# Side-chain replacements in a minibinder against a Francisella philomiragia 25-like lysozyme family protein

Target sequence: MAYDRETGKQINDYIANIKQQITEILQTPKTTRLKNRKYGCELYKLIDKPINEQLKREVVRIVYEAIVEQLSQVKVLQVLVEVEFGKLVIHIEFEVNNQIDNTDVAIGNIYG

Starting binder sequence: GSKSSFRITFDEKYREKFKKILKKYDKVMDKADDGDLDEEEYEEAKKEFNALMDEMEKESKKQQ

A model of the two together, with the target as the first chain:
Amino acid sequence: MAYDRETGKQINDYIANIKQQITEILQTPKTTRLKNRKYGCELYKLIDKPINEQLKREVVRIVYEAIVEQLSQVKVLQVLVEVEFGKLVIHIEFEVNNQIDNTDVAIGNIYG
Amino acid sequence: GSKSSFRITFDEKYREKFKKILKKYDKVMDKADDGDLDEEEYEEAKKEFNALMDEMEKESKKQQ
């Protein structure tokens, strides 16, 4: 049995799909009108809040929860929250199928 | 410039506790969204969450 590159390409495509799903989840507001629908996240609730340590902790909570609820195959290893001039960038390190990878998600401007 | 960052590493020893705290926090926030806020329950859940974040943040800084 010969190992070929298609197996490696398949796992890379899968991880790329996971990164895209993380991005879509974090950039999609979760609706409360349909209680059984949990797609998206609650980051939109923080838009008008003061930027401080508590807000960054809330970002970590919301991000972690959204990923683990919607992508059960993903193990979140680290979350880094960066805030600069009202711009929120979230760096997620995760593990899936014993592979560790990272993705960055930019959330739009937080107007003051 | 005006830049701030916050890093949390999820070591295995925190995962179950974090999961339980998130579940408790979610229940309180759902009640608040429905206009049924229990202020004492909310403050307790927030206190537990922040205490764990304090501990996890210290651990994350050791890894820098």

The target was a 25-like lysozyme family protein from Francisella philomiragia, possibly a single domain of it. Its site combined a strand running from Lys75 to Glu84 with a helical face bearing Lys56, Arg57, Val60, Arg61 and Tyr64. The 64-residue binder paired its own strand with the target's and placed two helices against the helical face.

All structures and effects were determined by computation, not by experiment. Each variant was built on, and compared with, the best design at that point, termed the baseline.

## Lysine 3 to alanine

In this model, changing lysine 3 to alanine appeared to leave binding no better or worse. Lys3, near the start of the binder's strand, had rested against target Glu84, whereas alanine only grazed target Val83. Binder Ser5 also lost contact with target Glu82. These peripheral contacts seemed to contribute little, and the baseline was kept.

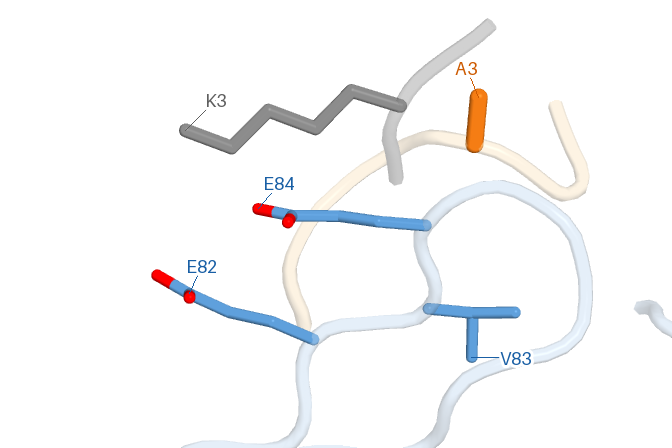
Lysine 3 to alanine beside target Glu82, Val83 and Glu84, with the old side chain gray, the new one orange and target residues blue. Each close-up shows one of several predicted models, with close polar atoms joined by dashes; the description keeps to bonds found in a majority of the models.

## Isoleucine 8 to valine and phenylalanine 49 to isoleucine

The variant combining isoleucine 8 to valine with phenylalanine 49 to isoleucine was indistinguishable from the baseline in predicted binding. On the strand, valine preserved both the packing against target Val60 and the backbone hydrogen bond with target Val79. In the second helix, isoleucine kept Phe49's contact with target Arg61 but not with Arg57, to which binder Asn50 also stopped hydrogen bonding. The smaller hydrophobic residues were tolerated as a pair but were not adopted.

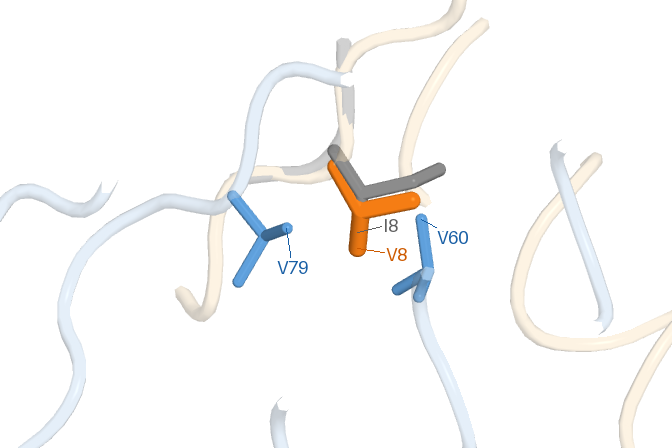
Isoleucine 8 to valine, with target Val60 and Val79.

## Serine 4 to isoleucine

Following replacement of serine 4 with isoleucine, the modelled complex was far less stable. This strand serine had hydrogen bonded to target Lys56. Isoleucine instead packed against target Ile51 and Lys56, keeping the backbone bond to Val83. Binder Phe6 and Asn50 lost interactions with target Arg57, although binder Asp30 gained a salt bridge to target Lys38. A bulky hydrophobic group here may have disturbed the neighboring interface, and serine was retained.

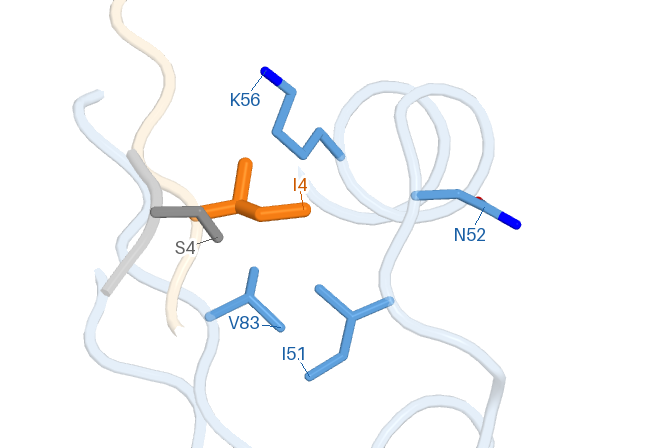
Serine 4 to isoleucine, with target Ile51, Asn52, Lys56 and Val83.

## Arginine 15 to tyrosine

Arginine 15 to tyrosine gave a binder likely to be looser than the baseline. From the first helix, Arg15 had lain against target Lys75 and hydrogen bonded to the backbone of target Val76. Tyrosine kept only the packing. The long reach and hydrogen-bond donors of arginine apparently outweighed its repulsion from the lysine, so it stayed.

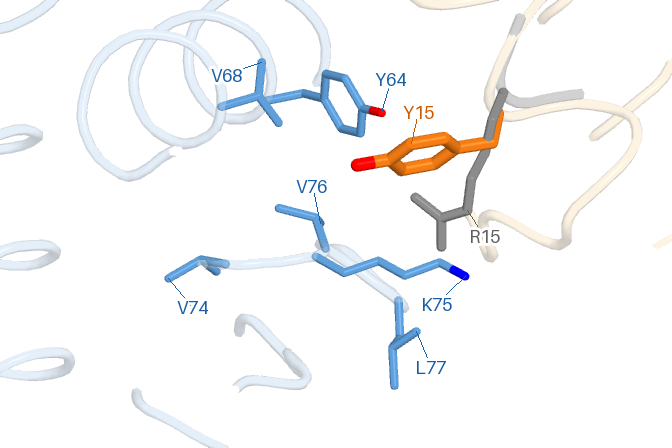
Arginine 15 to tyrosine, with target Tyr64, Lys75, Val76 and Leu77.

## Phenylalanine 49 to tryptophan

In the model, changing phenylalanine 49 to tryptophan appeared to weaken binding. Phenylalanine had packed against target Arg57 and Arg61, while the larger ring met Val60 and Arg61 and hydrogen bonded to the Arg57 backbone. Binder Phe10 gained contact with target Gln78, but binder Met53 left target Val60, and binder Arg15 lost its hold on target Lys75 and Val76. Accommodating tryptophan may have shifted the binder, and the replacement was discarded.

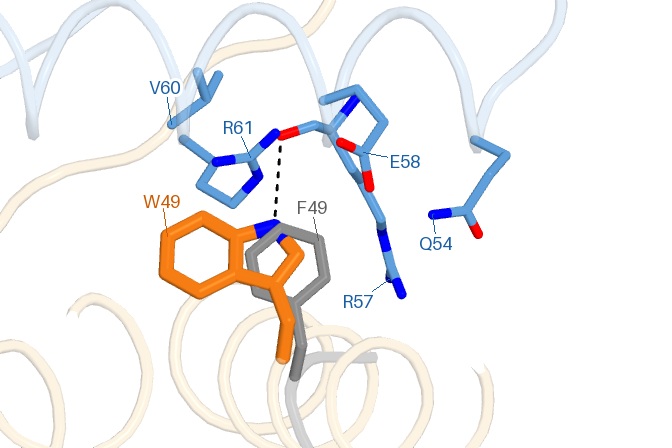
Phenylalanine 49 to tryptophan, with target Arg57, Val60 and Arg61.

## Serine 4 to leucine

Set against the baseline, the serine 4 to leucine variant was inferior in predicted binding. Leucine kept the backbone bond to target Val83 and reached target Ile51, but could not hydrogen bond to Lys56. Binder Phe6 exchanged its contact with target Arg57 for one with Val81, and binder Ile8 and Leu22 lost packing on target Val60 and Arg61, respectively. As with isoleucine, hydrophobic bulk seemed to unsettle nearby contacts, and the baseline stood.

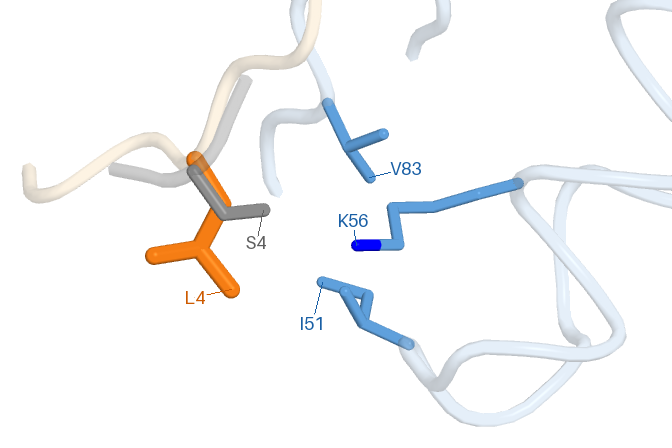
Serine 4 to leucine, with target Ile51, Lys56 and Val83.

## Lysine 3 to arginine and aspartate 54 to threonine

With lysine 3 changed to arginine and aspartate 54 to threonine, the complex was computed to be about equally stable. Arginine added a salt bridge to the existing packing on target Glu84. In the second helix, threonine reduced the salt bridge with target Arg57 to a hydrogen bond. The changes may have offset each other, or both may have been minor. Neither was carried forward.

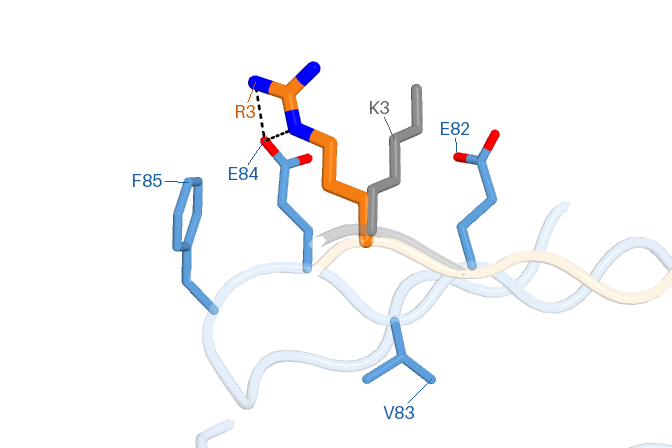
Lysine 3 to arginine, with target Glu82, Val83, Glu84 and Phe85.

## Leucine 22 to valine

Leucine 22 to valine yielded a binder expected to be tighter than the baseline. Leucine, in the first helix, had packed against target Arg61 and Tyr64, whereas valine lay against Arg61 and Glu65. The shorter side chain may have let the two helices fit together more comfortably, although the contacts alone did not establish this. This variant became the baseline.

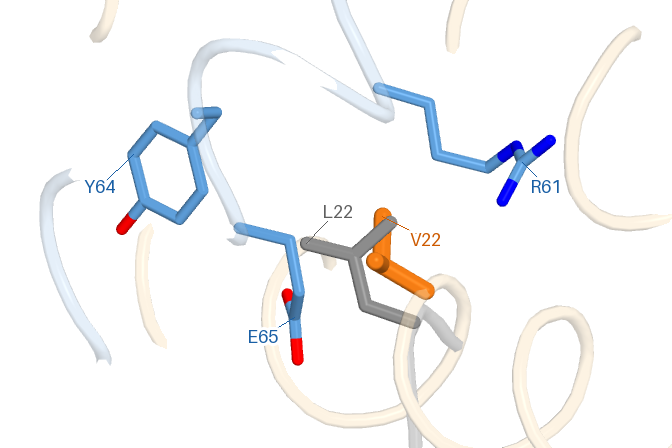
Leucine 22 to valine, with target Arg61, Tyr64 and Glu65.

## Arginine 15 to lysine and aspartate 26 to tyrosine

Changing arginine 15 to lysine and aspartate 26 to tyrosine appeared, in this model, to make binding much worse. Lysine kept the positive charge but formed no lasting contact, forfeiting the interactions with target Lys75 and Val76. In this baseline, Asp26 of the first helix formed a salt bridge with target Arg61, despite lying near acidic Glu65 and Glu69. Tyrosine removed both the bridge and the repulsion, retaining only packing on Glu65. Either replacement could have been responsible, and both were dropped.

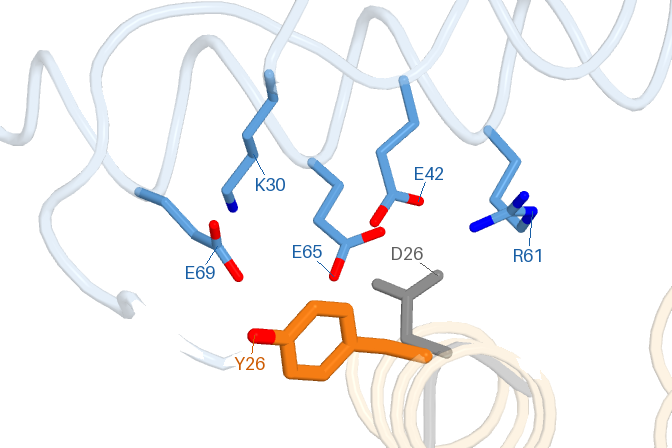
Aspartate 26 to tyrosine, with target Arg61, Glu65 and Glu69.

## Serine 4 to asparagine

The serine 4 to asparagine variant matched the baseline in predicted binding. Asparagine maintained the backbone pairing with target Val83 but lost the hydrogen bond to target Lys56. That bond therefore seemed dispensable, suggesting that isoleucine and leucine had suffered mainly from their hydrophobic bulk. Serine remained in place.

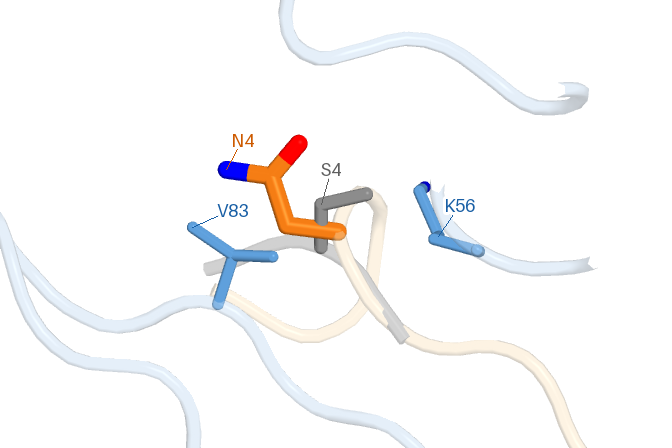
Serine 4 to asparagine, with target Lys56 and Val83.

## Serine 4 to asparagine and arginine 15 to phenylalanine

After serine 4 was changed to asparagine and arginine 15 to phenylalanine, the modelled complex was less stable. Asparagine again gave up target Lys56, and now packed against Val83 while keeping its backbone bond. Phenylalanine only brushed target Tyr64, abandoning Lys75 and Val76, and binder Glu12 lost its salt bridge to target Lys75. Because asparagine alone had been neutral, the loss of arginine was the probable cause. The baseline was unchanged.

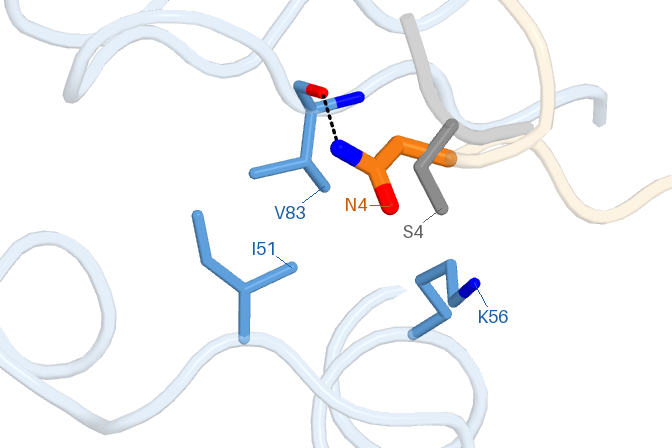
Serine 4 to asparagine, with target Ile51, Lys56 and Val83.

## Lysine 19 to glutamate

Lysine 19 to glutamate produced a binder likely to be tighter than the baseline. Lysine had made no persistent target contact from the first helix. Glutamate packed against target Tyr64 and hydrogen bonded to it, as suits a carboxylate near a phenolic hydroxyl. Binder Arg15 also gained a hydrogen bond to that tyrosine. This small polar network plausibly explained the gain, and Glu19 joined Val22 in the baseline.

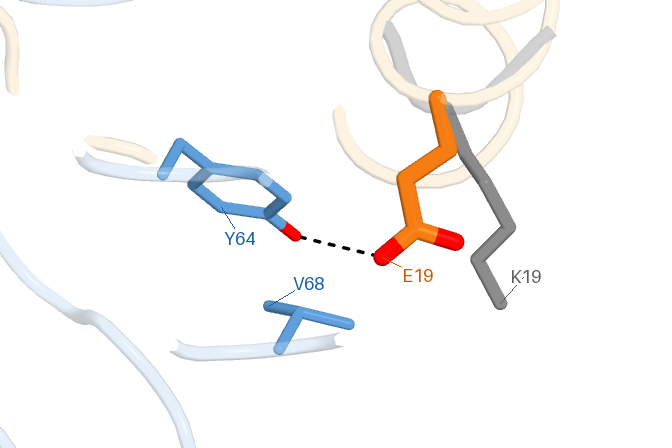
Lysine 19 to glutamate, with target Tyr64 and Val68.

## Phenylalanine 6 to leucine and methionine 29 to leucine

In this model, changing both phenylalanine 6 and methionine 29 to leucine appeared to improve binding. On the strand, Leu6 preserved the packing against target Lys56 and Arg57 and the backbone bond with Val81, but no longer reached Val60. In the first helix, Leu29 only skimmed target Arg61, as methionine had. The contacts did not explain the gain, and neither replacement could be credited separately. Both entered the baseline.

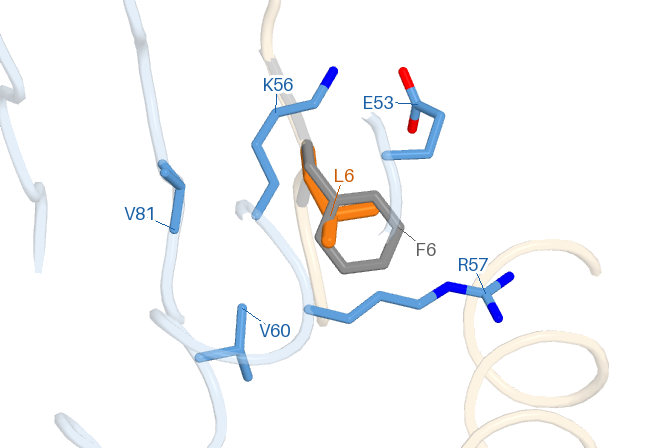
Phenylalanine 6 to leucine, with target Lys56, Arg57, Val60 and Val81.

## Isoleucine 8 to tyrosine and valine 22 to histidine

The variant carrying isoleucine 8 to tyrosine and valine 22 to histidine was far inferior to the baseline in computed binding. Tyrosine kept the contacts with target Val60 and Val79. Histidine added a hydrogen bond to target Glu65 but lost the packing on Arg61. Binder Leu6 came away from target Lys56 and Arg57, and binder Tyr25 lost its packing on target Glu58. One or both rings may have crowded the interface, and neither was kept.

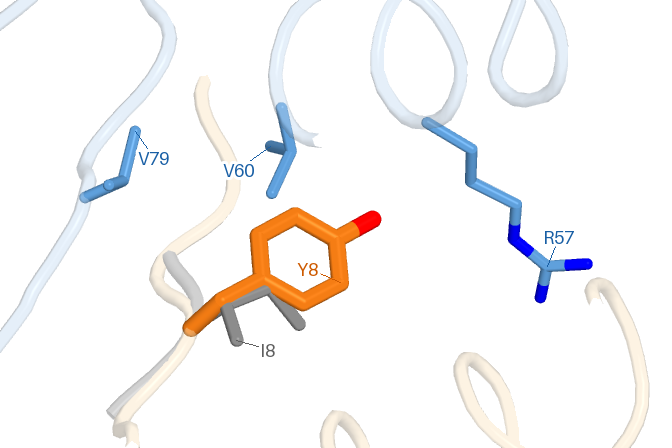
Isoleucine 8 to tyrosine, with target Arg57, Val60 and Val79.

## Phenylalanine 49 to alanine

Following replacement of phenylalanine 49 with alanine, the predicted complex was much less stable. Alanine was too short to reach target Arg57 or Arg61 consistently. Binder Asn50 and Met53 gained packing on these respective arginines, but target Arg57 lost its hydrogen bonds with binder Asn50 and its salt bridge with binder Glu57. The ring had probably supported the long arginine side chains, and it was retained.

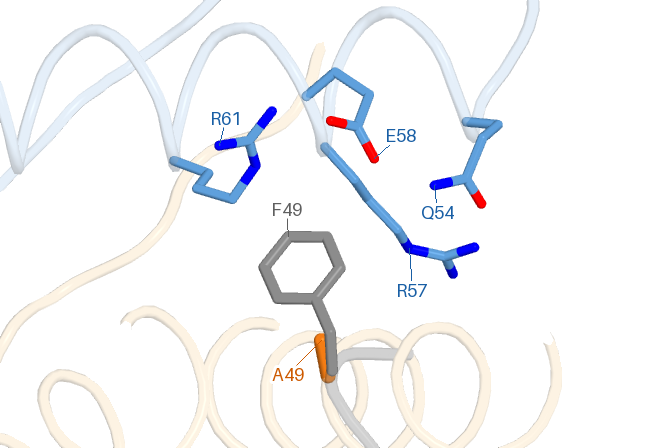
Phenylalanine 49 to alanine, with target Gln54, Arg57, Glu58 and Arg61.

## Phenylalanine 49 to leucine

Phenylalanine 49 to leucine gave a binder expected to be looser than the baseline. Leucine lost target Arg57 and made only glancing contact with Arg61, while binder Asn50 traded its hydrogen bonds to target Arg57 for packing. The earlier, neutral isoleucine variant had also lost those bonds but still packed against Arg61. That packing may therefore have mattered more, although isoleucine was tested with a second replacement on an earlier baseline. Phenylalanine stayed.

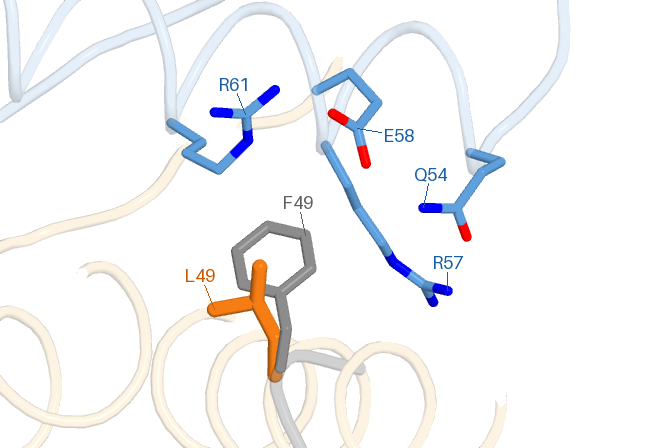
Phenylalanine 49 to leucine, with target Gln54, Arg57, Glu58 and Arg61.

## Final design

The best design carried leucine 22 to valine, lysine 19 to glutamate, phenylalanine 6 to leucine and methionine 29 to leucine. It was predicted to bind far better than the starting design, with a confidently modelled interface.

Final binder sequence: GSKSSLRITFDEKYREKFEKIVKKYDKVLDKADDGDLDEEEYEEAKKEFNALMDEMEKESKKQQ

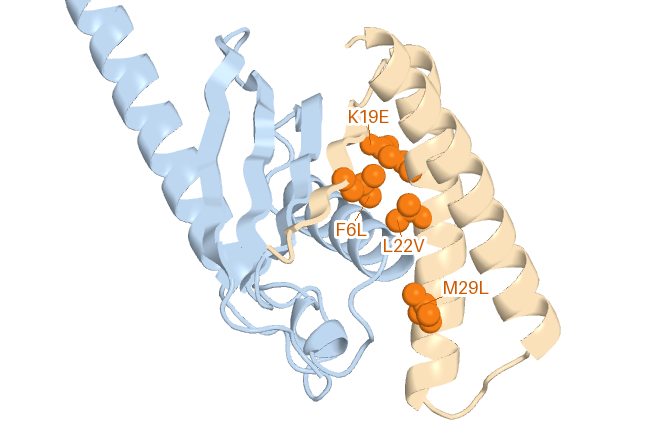
The whole final complex, with the target pale blue, the binder pale orange and side chains differing from the start as orange spheres.

## What the predictions favored at this site

The favored binder paired the backbone of positions 4, 6, 8 and 10 with target Val83, Val81, Val79 and Leu77. It had a small polar residue at 4 and hydrophobic residues at 6, 8 and 10. Its helices supplied arginine at 15 for the target's Val76 backbone, glutamate at 19 for target Tyr64, compact valine at 22, and phenylalanine at 49 against target Arg57 and Arg61. Binder Asp26, Asp54 and Glu57 complemented those arginines, although their individual contributions were not isolated. Position 3 was permissive.

The predictions argued against bulky hydrophobic residues at 4, giving up Arg15, tryptophan, leucine or alanine at 49, and introducing rings at 8 and 22 together. Overall, they favored side chains sized to the available space over larger ones that gained a local contact while disrupting others.